Substitutions in a minibinder against 7,8-dihydroneopterin aldolase

The target is bacterial 7,8-dihydroneopterin aldolase.

Target sequence: MEAKLKLENIEIYAYHGCLEHERKVGNRFRVDFECVYPALSAATSDNLQDALDYSQIYALITREMAQSSNLLENVTYRILNAVRNEFPLITNASVTVAKYNPPLGGQVFASSITMSF

Starting binder sequence: SELEELYARFLSSGDVRYNAQNYFLTDDGLERFRRRQPELARAVRAAIRGRPLTDSDKNELARFSWFFYGAGDRETADELADLIRDR

Structure prediction before any mutation:
């Protein structure tokens, strides 16, 4: 029995960007995470130890977002790779990192990258 | 916050059609902004002295910093950016 776990609309202030001024001032970012894992053990036992610990996934996301990257692809990849390495129970995962109001000289709500395994 | 009040007063001046987060000004708005930027720069500096910054404060400062950056006042833009650098 597989379950889908989601952490939606994680709001983080971070300093990713290709422009030097971008990395100085920072910006608001949104991270969306979802994954698939075998949940039968947790579902039947009702024990936290048998479940996927999403507080650790949140801490992982916060940790990687705190390290500045030039590209959204880089930070998104780092999160996805860390999830793969640290949570072998996860069979599939998807991460979206969005930058609000990117400095493009126009009115753009967000630019974002989604990566999956 | 004091930064939010300054931003609101700046926008209510009627001189700007530009949201600082998007770095877009009309031609008329940009010209009016350039004439008033020394006053706004002084007000922003006075409002932000010495206080710890929340994420909301940082976002407002970043909006002002990009606004001055787009207006060509790099000294003010950099000073505001420097205030953000420590969390």
């Amino acid at each position: 029995m597989e379950a889908k776990l989601k952490l939606e609309n994680i709001e983080i202030y971070a300093y990713h960007g290709c422009l030097e001024h971008e990395r100085k001032v920072g910006n608001r970012f949104r991270v969306d995470f979802e994954c698939v894992y075998p949940a039968l053990s947790a579902a039947t036992s009702d024990n936290l130890q048998d479940a996927l610990d999403y507080s650790q996934i949140y801490a992982l996301i916060t940790r990687e977002m705190a390290q500045s990257s030039n590209l959204l692809e880089n930070v998104t990849y780092r999160i996805l790779n860390a999830v793969r390495n640290e949570f072998p129970l996860i069979t599939n995962a998807s991460v979206t990192v969005a930058k609000y109001n990117p400095p493009l000289g126009g009115q753009v709500f967000a630019s974002s990258i989604t990566m999956s395994f | 916050s004091e930064l939010e009040e300054l931003y609101a007063r700046f926008l209510s001046s009627g001189d700007v059609r530009y949201n600082a987060q998007n770095y877009f000004l009309t031609d008329d708005g940009l010209e009016r902004f350039r004439r008033r930027q020394p006053e706004l720069a002084r007000a922003v500096r006075a409002a932000i002295r010495g206080r710890p910054l929340t994420d909301s404060d940082k976002n407002e400062l970043a909006r002002f910093s990009w606004f001055f950056y787009g207006a060509g006042d790099r000294e003010t833009a950099d000073e505001l950016a420097d205030l953000i650098r420590d969390r």

All structures and binding effects described here are predicted by computation rather than measured in a laboratory.

Trial 1 makes D55I/A62Q in binder helix 3, where Asp55 rests against target Tyr13 and Ala62 against target Val25. The pair is predicted to improve binding and enters the parent sequence. Ile55 additionally reaches target Glu11 and Arg28, and Gln62 adds a hydrogen bond to target Asn27. Broader nonpolar contact and the new bond may both contribute.

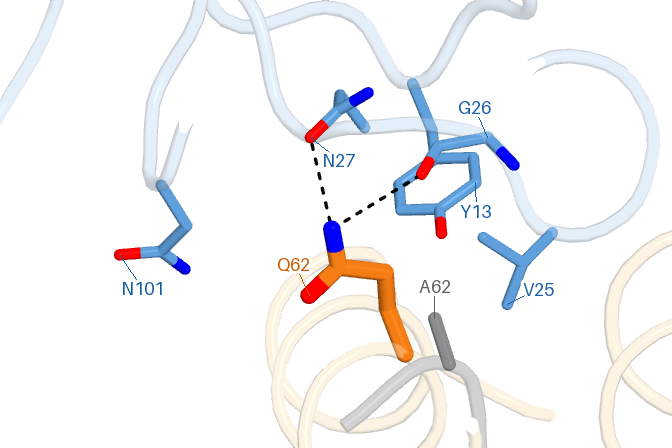
A62Q with target Val25, Gly26 and Asn27, showing the old side chain in gray, the new one in orange and target residues in blue. In every panel, a dashed line is a polar contact in that particular model; a bond that most other predictions lack is treated as absent in the text.

Trial 2 makes I55N/Q62R/A81I/R85N. Besides the two new residues, it replaces Ala81, which contacts target Lys24 and Val25, and Arg85, which meets target Tyr15 and hydrogen bonds to the target Arg23 backbone. Predicted binding is much weaker. The binder cannot be placed reliably, so no single substitution can be blamed.

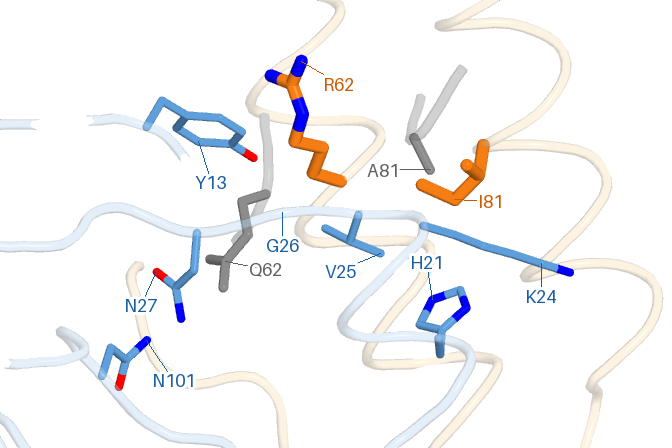
Q62R/A81I with target Lys24, Val25 and Asn27.

Trial 3, N22R/T54D, alters two loop residues: Asn22 contacts target Gly105, while Thr54 has no consistent partner. The variant is far less likely to bind, by the model. Neither new residue engages the target, and the binder shifts, separating Ile55 from target Glu11, Tyr13 and Arg28. That indirect loss may explain the decline.

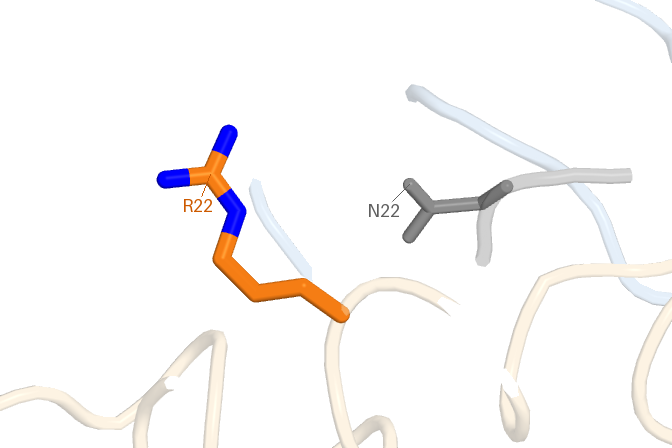
N22R, with the earlier binder overlaid on the new pose and no target residue near enough to draw.

In trial 4, N59G/F67A removes two side chains from helix 3. Asn59 only grazes target Tyr13 and Arg28, and Phe67 makes no lasting target contact. The change is predicted to stabilize the complex and is carried forward. The contacts remain essentially the same and do not explain the gain.

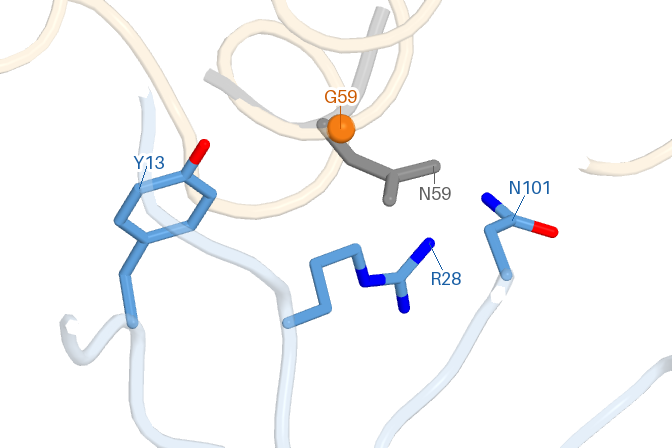
N59G with target Tyr13, Arg28 and Asn101.

Trial 5, F24M/I84S, replaces a loop phenylalanine outside the interface and a helix 4 isoleucine lying against target Tyr13. Predicted binding is reduced. Met24 remains unengaged and Ser84 only brushes target Tyr15 and Val25. Losing the nonpolar contact at position 84 plausibly outweighs a new hydrogen bond from binder Asn22 to the target Gly106 backbone.

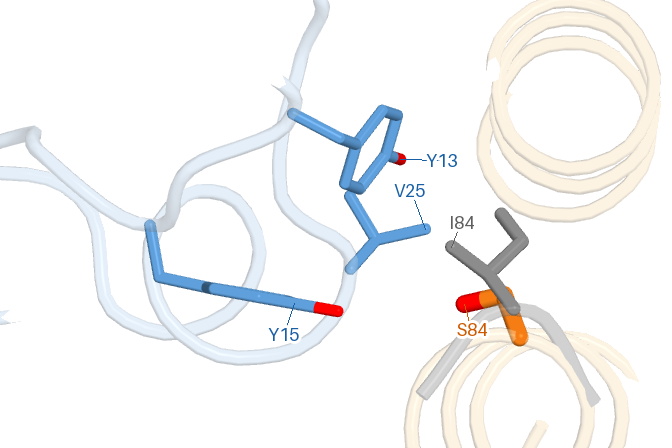
I84S with target Tyr13, Tyr15 and Val25.

Trial 6 makes N19E/N22R/I55D/S56E. In the parent sequence, Asn19 contacts target Gln107 and Ile55 covers target Glu11, Ile12 and Tyr13, while Asn22 skims target Gly105 and Gly106 and Ser56 skims target Arg28. The set is predicted to impair binding severely. Glu19 and Asp55 make only marginal contacts, and Arg22 and Glu56 none that persist. Exchanging a hydrophobic side chain for an acid beside target Glu11 is one likely cost.

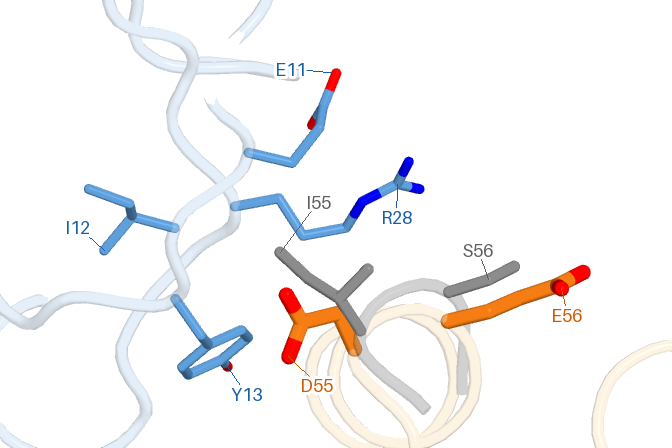
I55D/S56E with target Glu11, Ile12, Tyr13 and Arg28.

Trial 7 makes N22T/K58R/S65P/R85K. Asn22 is peripheral, Lys58 lies against target Tyr13, Ser65 hydrogen bonds to target His21, and Arg85 engages target Tyr15 and Arg23. Predicted binding is greatly reduced. Arg58 and Lys85 keep their tyrosine contacts, but the bonds to target His21 and Arg23 disappear, and the salt bridge with target Lys24 moves from binder Asp78 to Asp82. Pro65, now against target Val25, lacks a backbone amide hydrogen and may distort helix 3, whose Ile55 and Gln62 also lose contacts.

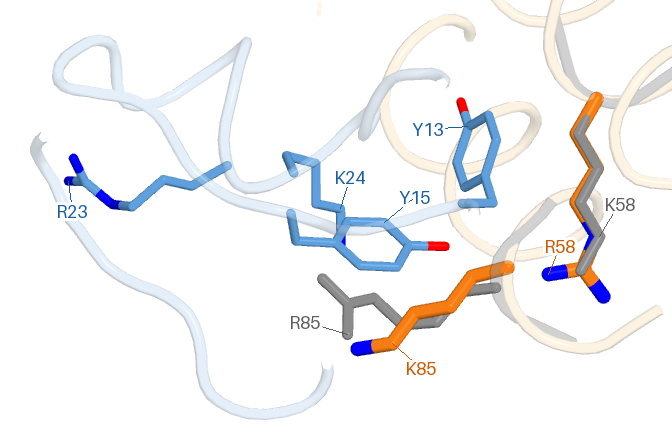
K58R/R85K with target Tyr13, Tyr15, Arg23 and Lys24.

Trial 8, Q21L/K58L, puts leucine where Gln21 meets target Asn101 and Lys58 meets target Tyr13. The pair is predicted to destabilize the complex. Leu58 retains the tyrosine contact, whereas Leu21 disengages. The cost could come from the lost loop contact or from removing the lysine's charge.

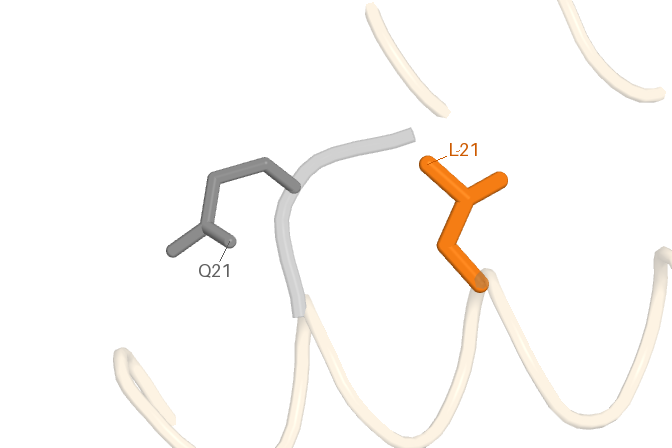
Q21L, with the earlier binder overlaid on the new pose and no target residue within drawing range.

Trial 9, Q21R/I55E, introduces charges at Gln21, beside target Asn101, and Ile55, which covers target Glu11, Ile12 and Tyr13. By the model, binding becomes much less likely. Arg21 finds no stable partner and Glu55 merely grazes target Tyr13, again suggesting that an acid suits this strand poorly.

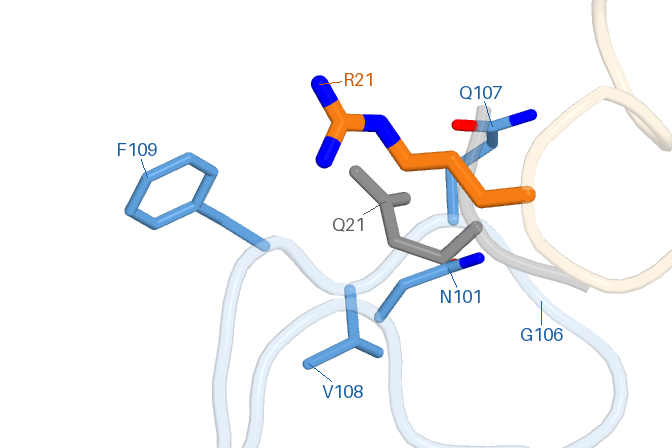
Q21R with target Asn101, Gly106, Gln107, Val108 and Phe109.

Trial 10, Q21R/I55E/K58R/Q62A, repeats that pair and also replaces Lys58, on target Tyr13, and Gln62, which touches target Val25 and bonds to target Asn27. Predicted binding is far weaker than for the parent sequence. The binder shifts, Glu55 and Arg58 disengage, Ala62 cannot supply the side-chain hydrogen bond, and binder Trp66 leaves target Val25. Arg21 now lies near target Arg28, probably adding repulsion to these losses.

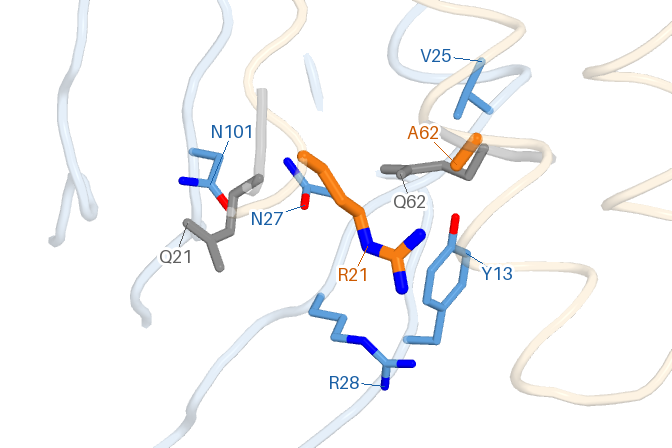
Q21R/Q62A with target Val25, Asn27, Arg28 and Asn101, the earlier binder overlaid on the new pose.

Trial 11 makes S56V/Q62L/R63W/A81F. Ser56 and Arg63 lightly touch target Arg28 and Asn101, respectively; Gln62 engages target Val25 and Asn27, and Ala81 target Lys24 and Val25. These substitutions are predicted to destabilize the complex greatly. No dependable bound arrangement emerges, so crowding by the aromatic rings and loss of the glutamine's hydrogen bond remain conjectures.

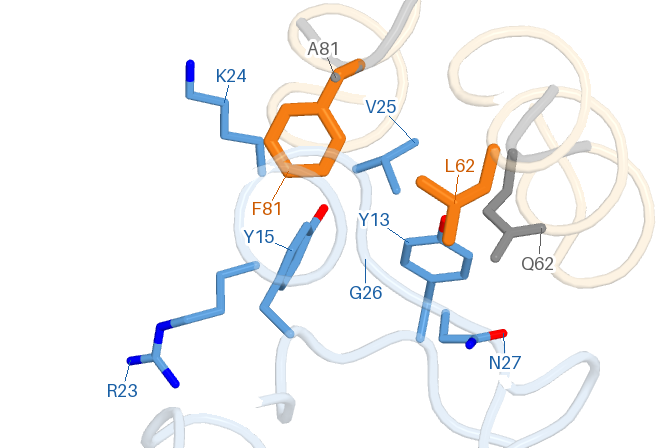
Q62L/A81F with target Lys24, Val25 and Asn27, the variant overlaid on the earlier design's pose.

Trial 12 makes Y18W/A20S/I55F/S56V. Ile55 covers target Glu11, Ile12 and Tyr13, while Tyr18, Ala20 and Ser56 skim target Gln107, Asn101 and Arg28, respectively. Predicted binding is essentially unchanged, and the parent sequence stays. Phe55 contacts target Glu11, Ile12, Arg28 and Tyr100, although binder Trp66 leaves target Pro103 and binder Arg85 loses its backbone bond to the target. Position 55 therefore seems to tolerate a larger hydrophobic residue.

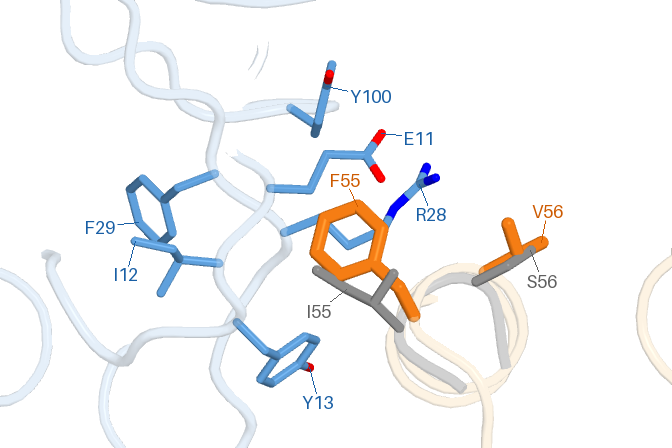
I55F/S56V with target Glu11, Ile12, Arg28 and Tyr100.

Trial 13, Y18P/G29S/L40I/R49A, alters loops and helix 2. Of the old residues, only Tyr18 reaches the target, faintly, at Gln107. Predicted binding is stronger, and all four substitutions join the parent sequence. None of the new residues holds a target contact, but the binder repositions: its Arg17 meets target Gly105, and its Asn19 settles against target Asn101 and hydrogen bonds to that backbone, while its Trp66 leaves target Pro103. Proline may favorably constrain the loop, though its effect is not isolated.

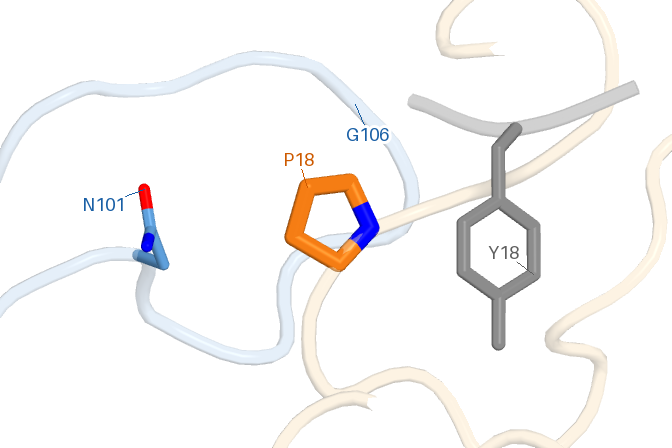
Y18P with target Asn101 and Gly106, the earlier binder overlaid on the new pose.

Trial 14, Q21A/A81V, replaces Gln21, now against target Leu19, and Ala81, against target Lys24 and Val25. The variant is about as likely to bind, by the model, and is not adopted. Val81 preserves the alanine's contacts and Ala21 disengages, suggesting that position 81 has some room and Gln21 contributes little in this pose.

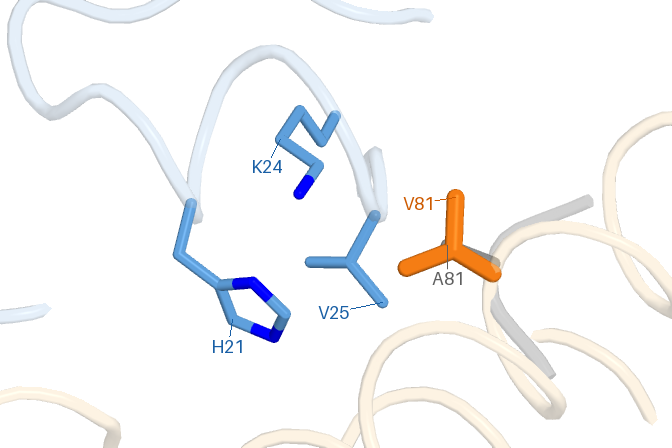
A81V with target His21, Lys24 and Val25.

Trial 15, N19T/R85I, changes Asn19, bonded to the target Asn101 backbone, and Arg85, which rests on target Tyr15. The pair is predicted to impair binding. Ile85 still meets the tyrosine, but Thr19 trades the bond for contact with target Gly105, and binder Arg17 and Gln21 lose their partners. A loosened loop is the likelier cause.

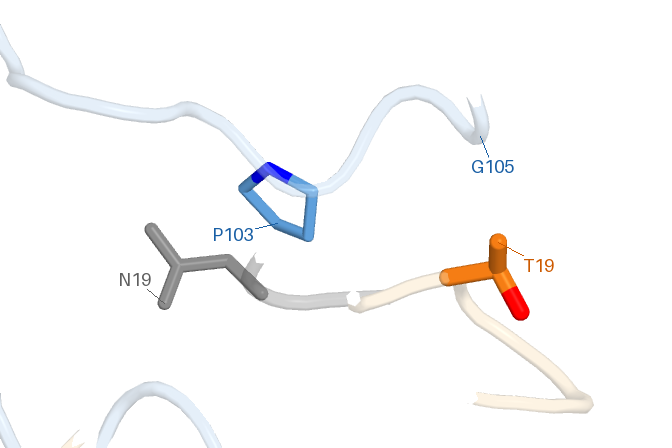
N19T with target Pro103 and Gly105, the earlier binder overlaid on the new pose.

Trial 16, S13T/S65H, replaces Ser13, which grazes target Gln107, and Ser65, which hydrogen bonds to target His21. Predicted binding is sharply reduced. His65 keeps the bond and adds contact with target His21 and Val25, yet binder Asn19 and Gln21 release target Asn101 and Leu19. Either the bulkier histidine or the loop substitution may displace them.

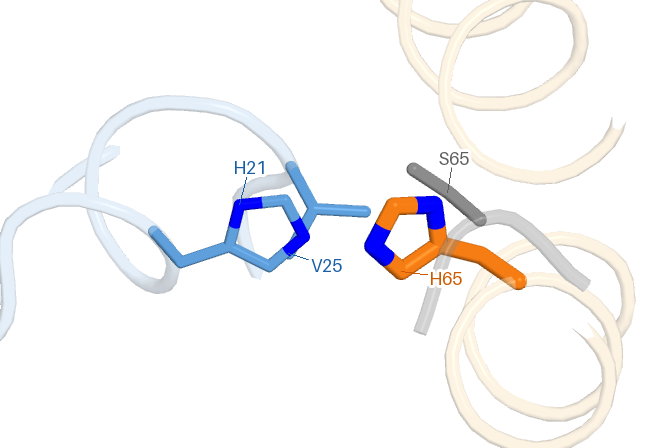
S65H with target His21 and Val25.

The best design is that of trial 13, carrying Y18P/G29S/L40I/R49A/D55I/N59G/A62Q/F67A. Its predicted binding is much stronger than that of the starting binder, with moderate confidence in the modelled interface.

Final binder sequence: SELEELYARFLSSGDVRPNAQNYFLTDDSLERFRRRQPEIARAVRAAIAGRPLTISDKGELQRFSWAFYGAGDRETADELADLIRDR

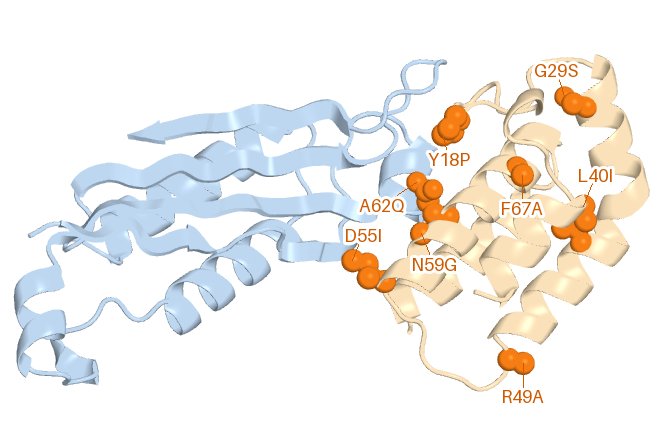
The final complex, with the target in pale blue, the binder in pale orange and side chains that differ from the start as orange spheres.

Because every trial combines substitutions, preferences at single positions are inferred. In binder helix 3, the predictions favor a hydrophobic residue at 55 against target Glu11 and Arg28, lysine at 58 along target Tyr13, and glutamine at 62, hydrogen bonding to target Asn27 and the target Gly26 backbone. They also favor a small polar serine at 65 beside target His21, which the unvaried binder aromatics Trp66 and Tyr69 also contact. In helix 4, the favored design pairs Asp78 with target Lys24, keeps position 81 small and nonpolar, and sets Ile84 and Arg85 against target Tyr13 and Tyr15. In the binder loop, it holds Asn19 on target Asn101 and Arg17 on target Gly105. The predictions disfavor binders carrying an acid at 55, arginine at 21 or 22, proline or histidine at 65, serine at 84, or a replacement of Gln62 combined with a bulky residue at 81.